Scientist: A tryptophan on a target loop stands out at this site, with acidic residues nearby. The target is a YjbQ family protein from an Oscillospiraceae bacterium.

Target: MLDRKYLRTQKQGLYEITDEVKDSVAKSGIKDGLCIVHCPHSDAGVLITSFWDPLGHEDIIDDFDRIMPSKVNYQFEGDPVKASAHSKSAIAGVSLDLIISDGELKLGSSQGIFFAEYLEGVEREYLISCIE

Starting minibinder: MTHEEAAREVEALVRRNFSDNYLVETKIVPRDERTVRVMVRVRNRRTNKSRSVAFYVDINDVDSAEAKLVAALRKIKFIVFGGKVPGLRI

In silico complex, binder last:
Amino acid sequence: MLDRKYLRTQKQGLYEITDEVKDSVAKSGIKDGLCIVHCPHSDAGVLITSFWDPLGHEDIIDDFDRIMPSKVNYQFEGDPVKASAHSKSAIAGVSLDLIISDGELKLGSSQGIFFAEYLEGVEREYLISCIE
Amino acid sequence: MTHEEAAREVEALVRRNFSDNYLVETKIVPRDERTVRVMVRVRNRRTNKSRSVAFYVDINDVDSAEAKLVAALRKIKFIVFGGKVPGLRI
Repeated sequence: MLDRKYLRTQKQGLYEITDEVKDSVAKSGIKDGLCIVHCPHSDAGVLITSFWDPLGHEDIIDDFDRIMPSKVNYQFEGDPVKASAHSKSAIAGVSLDLIISDGELKLGSSQGIFFAEYLEGVEREYLISCIE
Repeated sequence: MTHEEAAREVEALVRRNFSDNYLVETKIVPRDERTVRVMVRVRNRRTNKSRSVAFYVDINDVDSAEAKLVAALRKIKFIVFGGKVPGLRI
């Protein structure tokens, strides 16, 4: 069953969606299987990192910008922020394959699920599909 | 005071700022010679929404931790607290 979720991002950053994904797993009634989380945007993504340290999340975004800078020239129509967001999305990824066991997501004790926004903020969609 | 002594005081300060409506977990680690990093995970037991905040505390000024906690909690107020962050206890 496909569960469509929306969030309004405000700026570049990581936006925690762990509880929303867990709620979708619980609603599915699936005891053992897969939970797919997908970002259907070419300029955003999904990833797993520690939920403990929001200050460390700023480091992740800064490191992405060091690797794929938003202040250099690209072939894309003179919009380096958008161009770099495409690169960040492509490299960091847009899908997560998560394990459902005994009716629950199998995450490490410090792992959270995050929507990654690489632009200035928009309404975003992400998809959750649980498969037995 | 030592990092360990400051951590114990800050943990107690964090705990007393929340009512039983919330599940609160705290991690505190040394950052440098004068400071600790405080990480607080808050779950609203009623809505099951949770978020983390983090801030720094000078080990010789642990009384500042409450103001820093309140400021940090404002960043998650809509998700965890329904848009309001009381000045003292939640």

Colleague: That is the target's W52, which the binder meets with a three-stranded sheet. All structures and binding changes here are computed, with no measurement to confirm them. Every swap is in the binder, and each variant is compared with the reference, the best design so far.

Scientist: How does R43E with R51M compare in predicted affinity?

Colleague: It falls far short, with no reliable pose. In the reference, both arginines form salt bridges with target D19, and R51 also hydrogen-bonds to the backbone of target E16. Trading two positive charges for an acid and a neutral chain probably suits this acidic patch poorly.

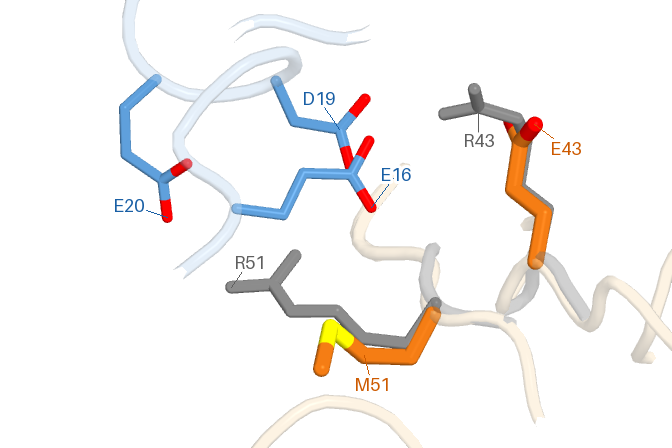
R43E and R51M laid onto the reference pose near target E16, D19 and E20, with old side chains gray, new ones orange and target residues blue. Dashes in these pictures mark polar contacts in a single prediction; the text follows the consensus of the predictions, so the two can differ.

Scientist: Would T26I with S52N be a stronger or weaker candidate?

Colleague: Weaker, the prediction says. Position 26 hardly reaches the target. On the third strand, N52 keeps serine's hydrogen bond to the backbone of target F51 but leans on F51 instead of W52. Binder R41 also loses target W52, and R51 its bridge to D19, so asparagine may fit awkwardly.

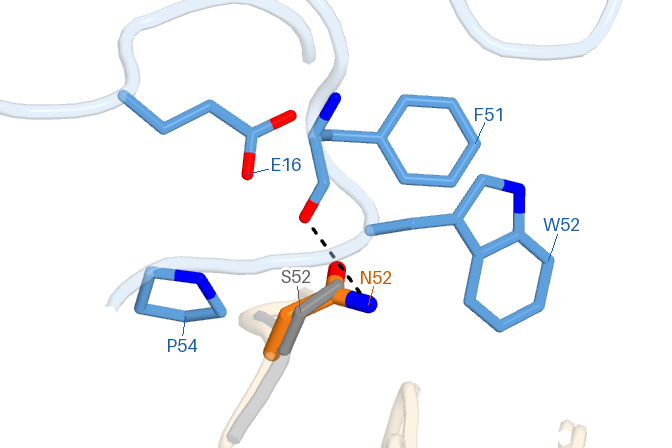
S52N beside target F51, W52 and P54.

Scientist: Is predicted binding preserved, improved or reduced following M39N and K49N?

Colleague: Reduced. On the second strand, M39 lies against target W52 and D53, while the shorter, polar asparagine reaches only W52. N49 gives up lysine's salt bridge to target E20. Either loss could matter.

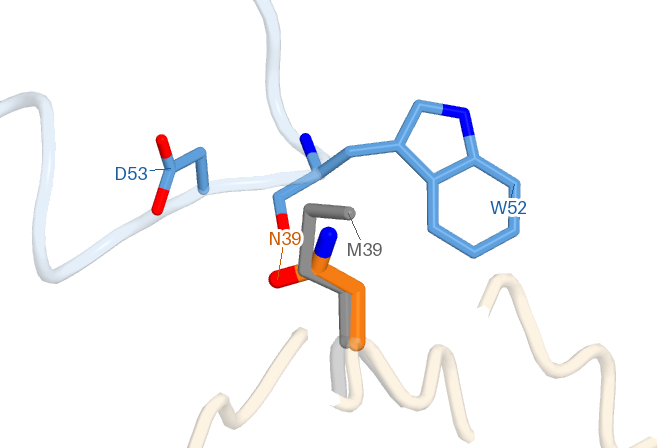
M39N beside target W52 and D53.

Scientist: Does K27Y with S50Y hold on more tightly in the model?

Colleague: Seemingly not; its grip loosens greatly, and its placement is uncertain. K27 rests on target W52, and S50 hydrogen-bonds to target D19 through both backbone and side chain. A tyrosine ring may not fit such close quarters, though neither swap is isolated.

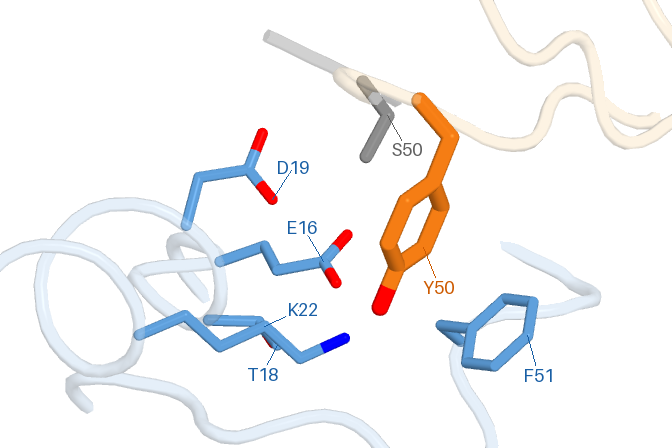
S50Y near target E16, D19, K22 and F51.

Scientist: Would switching to E25I with A54F improve our hit?

Colleague: No, a large predicted setback, without a trustworthy pose. In the reference, E25 touches target W52 and A54 sits against target L55. Phenylalanine may be too big where a methyl group already makes contact.

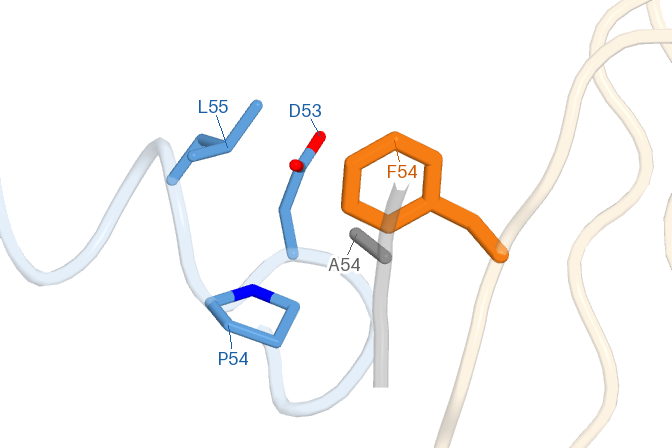
A54F beside target D53, P54 and L55.

Scientist: Where does V40L with R89N stand in computed affinity?

Colleague: It matches the reference closely. Neither original residue has a lasting target contact. L40 only grazes target W52, and N89, in a loop, makes no steady contact either.

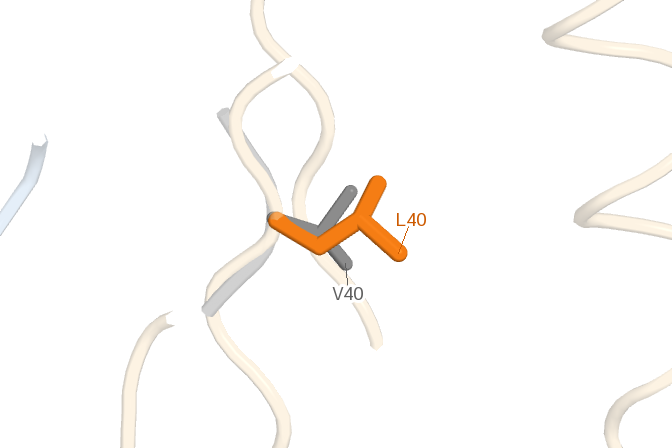
V40L, with no target residue close enough to draw.

Scientist: Is K27R with N48R expected to bind more strongly or more weakly?

Colleague: Neither; it seems equivalent. Arginine, another long cation, lies on target W52 as lysine does, and position 48 stays marginal. Binder S50 loses its side-chain hydrogen bond to target D19, while R43 is no longer close to the like charge of target K22.

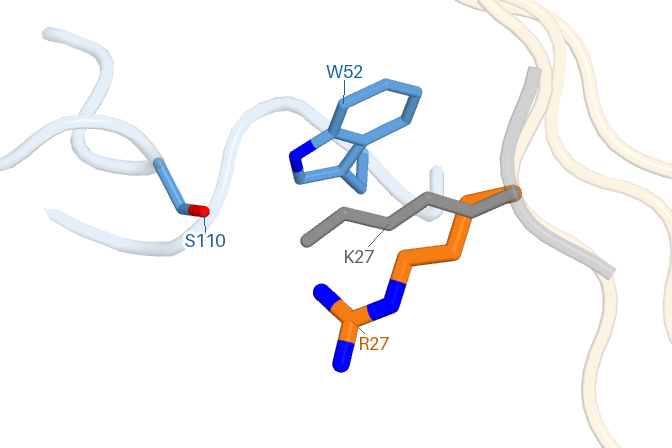
K27R near target W52 and S110.

Scientist: What happens to predicted binding following R43K and R51M?

Colleague: It is reduced. Neither new residue holds the target, so both bridges to D19 go, along with R51's contacts to target E16. The drop is smaller than with R43E and R51M, suggesting that position 43 tolerates lysine better than an acid.

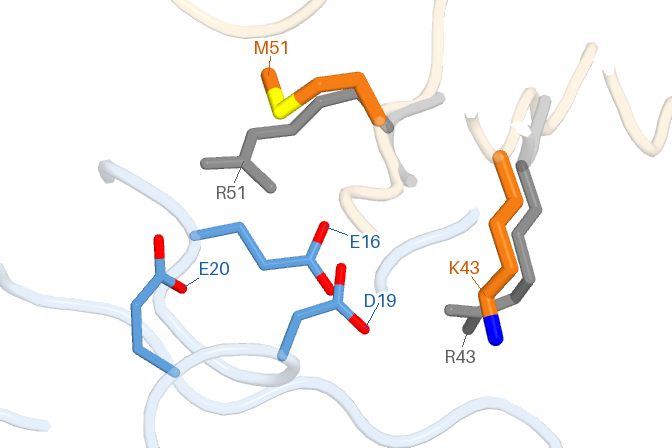
R43K and R51M near target E16, D19 and E20.

Scientist: Does R41K with Y56H grip more tightly?

Colleague: Seemingly not; the modelled grip loosens, and the pose is doubtful. On the second strand, R41 bridges to target E16 while lying against F51 and W52, and Y56 touches target L55. Lysine keeps the charge but lacks the flat guanidinium group that suits aromatic rings, which may contribute.

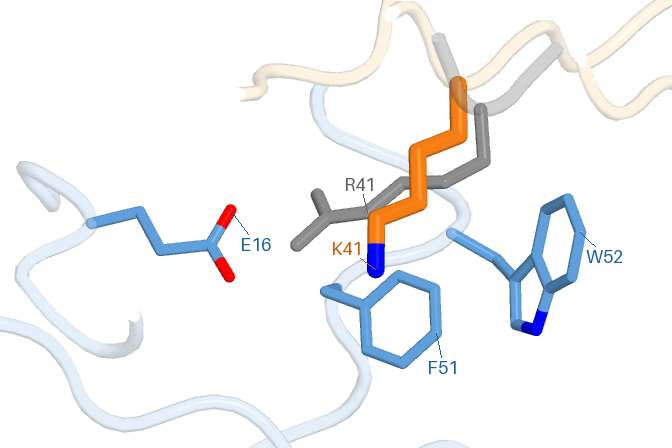
R41K beside target E16, F51 and W52.

Scientist: Would adopting K49R with R74S improve our hit?

Colleague: Yes, a predicted improvement, and it becomes the reference. K49 bridges to target E20, whereas R49 lies against D19 and bridges to both D19 and D23. Arginine's broader charged tip plausibly suits these neighboring acids. Position 74, on the second helix, has no steady target contact either way, but could still contribute.

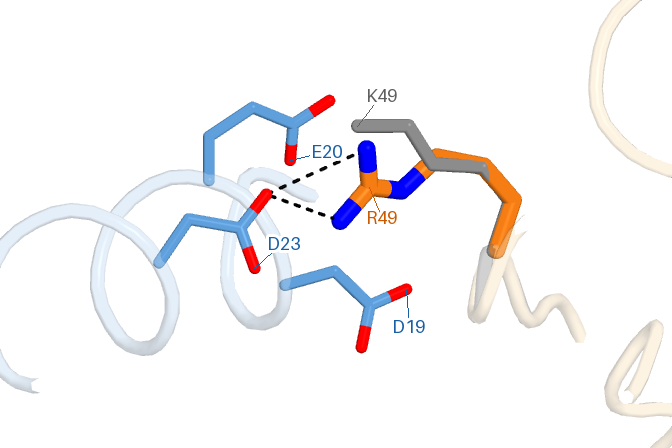
K49R beside target D19, E20 and D23.

Scientist: How does R41E with A54I compare with this reference?

Colleague: Its predicted affinity falls far below, and no dependable pose emerges. Glutamate puts a negative charge where arginine pairs with target E16, and branched isoleucine may crowd target L55.

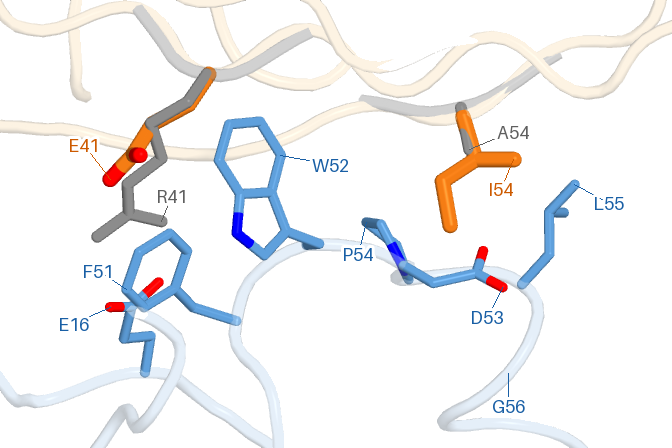
R41E and A54I laid onto the reference pose near target E16, F51, W52 and L55.

Scientist: Would N17Q with Y56E be a stronger or weaker candidate?

Colleague: Stronger, by prediction, so both swaps carry forward. Position 17, on the first helix, stays off the target. E56 gives up tyrosine's contact with target L55, which binder R37 now touches. These contacts don't clearly explain the gain.

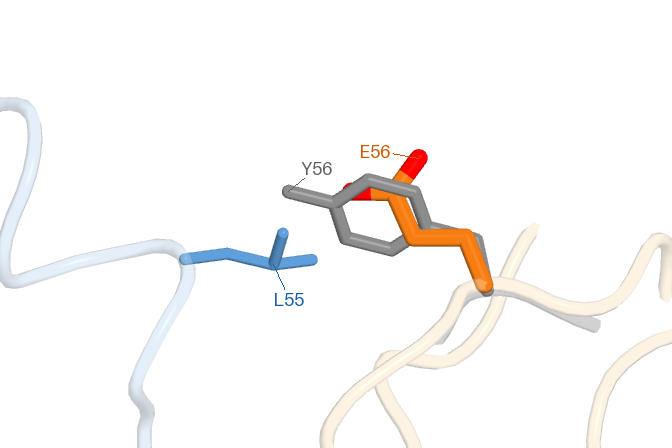
Y56E near target L55.

Scientist: Is modelled binding preserved, improved or reduced following E25L and M39R?

Colleague: Greatly reduced, with the docking left uncertain. Both original residues rest on target W52, and M39 also touches D53. Arginine might seem a match for that aspartate, but between binder R37 and R41 it could concentrate too much charge. E25L may share the blame.

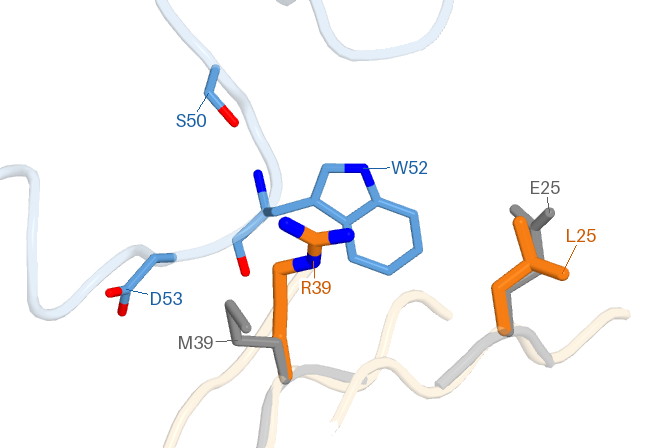
E25L and M39R laid onto the reference pose near target S50, W52 and D53.

Scientist: Does R41D with S52Q hold the target more tightly?

Colleague: Seemingly not; the computed grip is much looser and the pose unresolved. Aspartate is short and would repel target E16, arginine's partner. Glutamine needs more room than serine has against target W52 and P54, I suspect.

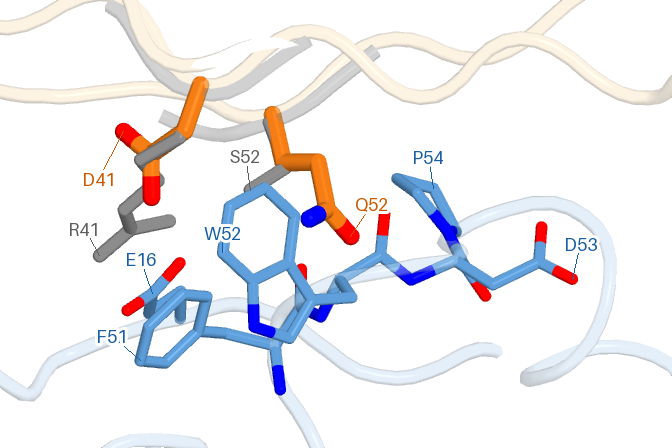
R41D and S52Q near target E16, F51, W52 and P54.

Scientist: Would moving to R37Y with A54S improve our hit?

Colleague: No, the model shows a major setback. Y37 still touches target L55, but a hydrogen bond replaces arginine's salt bridge to D53. Polar S54 only brushes target L55, which alanine sits against. Binder R51 also loses a bridge it has to target E20 in this reference.

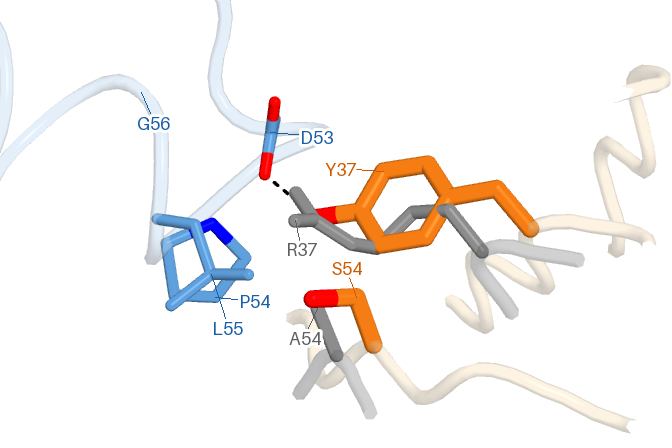
R37Y and A54S beside target D53, P54 and L55.

Scientist: How does R41S with S52K compare in expected affinity?

Colleague: It trails the reference badly, with no convincing pose. Serine at 41 is probably too short to span target E16 and the aromatic pair. Lysine at 52 brings a long chain where a small residue hydrogen-bonds to the target backbone.

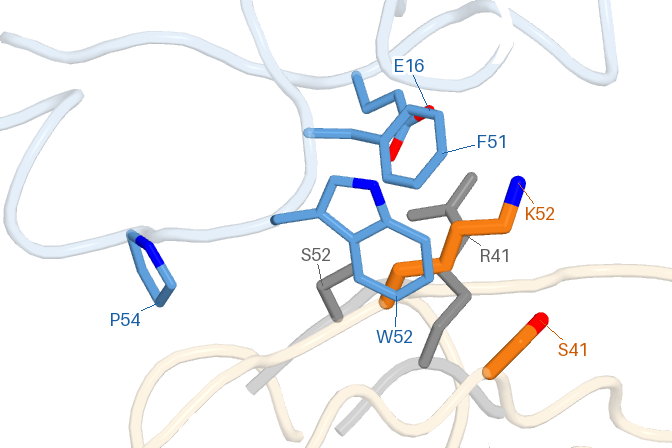
R41S and S52K near target E16, F51, W52 and P54.

Scientist: Is R41L with F55I a stronger or weaker candidate?

Colleague: Much weaker, as modelled. Leucine still contacts target F51 and W52 but cannot bridge to E16, hinting that hydrophobic contact alone is insufficient. I55 loses phenylalanine's faint touch on target L55, and binder R51 and S52 lose target E20 and P54, respectively.

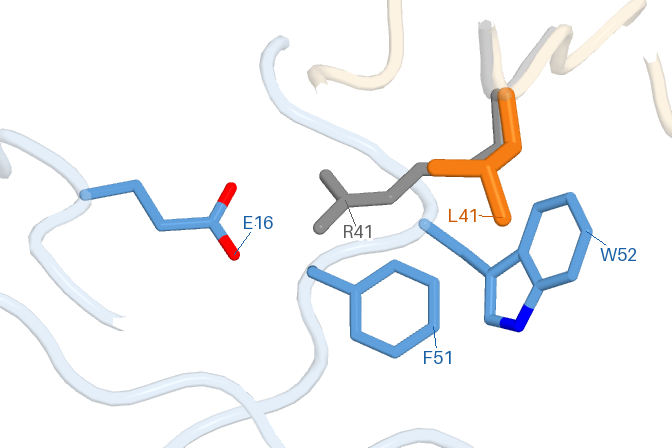
R41L beside target E16, F51 and W52.

Scientist: Is predicted binding preserved, improved or reduced following R41Q and R49K?

Colleague: Sharply reduced. Q41 keeps target F51 but loses E16 and W52. K49 returns to target E20, abandoning D19 and D23. Binder E25 also slips off target W52 and R51 loses E20, so both ends of the site suffer.

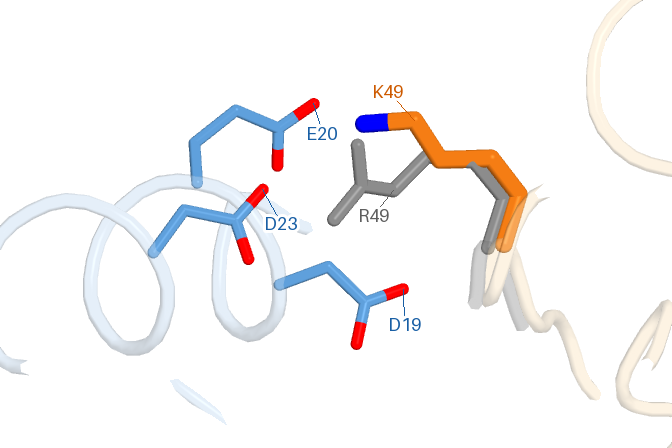
R49K beside target D19, E20 and D23.

Scientist: Does S50T with S52G hold on more tightly?

Colleague: Seemingly not; its predicted grip loosens markedly. T50 keeps only the backbone hydrogen bond to target D19. Glycine loses serine's bond to target F51 and its contact with W52, just grazing P54. Binder E25 and R43 also lose target W52 and D19, respectively. Smallness alone may not suffice here.

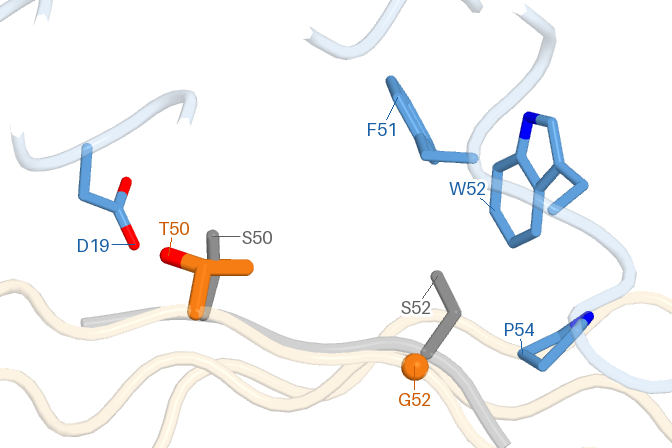
S50T and S52G near target D19, F51, W52 and P54.

Scientist: Which design is best overall?

Colleague: The one carrying N17Q, K49R, Y56E and R74S. It is predicted to bind far better than the start, with a confidently modelled interface.

Final design: MTHEEAAREVEALVRRQFSDNYLVETKIVPRDERTVRVMVRVRNRRTNRSRSVAFEVDINDVDSAEAKLVAALSKIKFIVFGGKVPGLRI

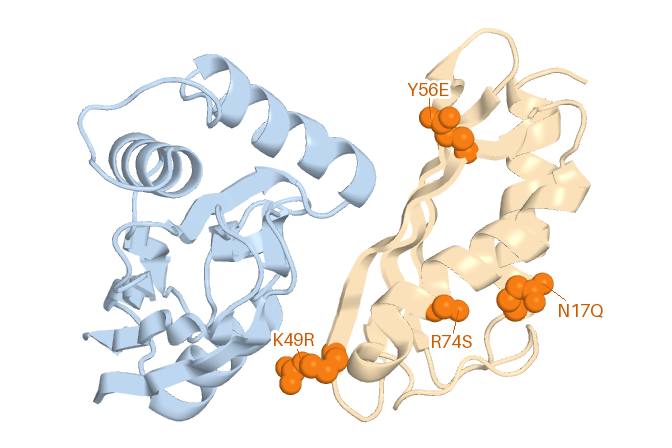
The final complex, with the target pale blue, the binder pale orange and side chains that differ from the start as orange spheres.

Scientist: So what does this target want from a binder?

Colleague: Since the swaps come in pairs, single positions are inferences. The predictions favor arginines facing the target's acids: binder R43, R49 and R51 toward D19, E20 and D23, R37 toward D53, and R41 joining E16 to F51 and W52. Every variant replacing R41 fares worse, even with lysine.

They also favor long side chains around target W52, namely E25, M39 and lysine or arginine at 27. The third strand appears to need serines at 50 and 52 for close hydrogen bonds, and alanine at 54 against target L55, while position 56 can do without an aromatic ring. The predictions argue against acids at 41 or 43, bulk at 50, 52 or 54, and removing the serine hydroxyls.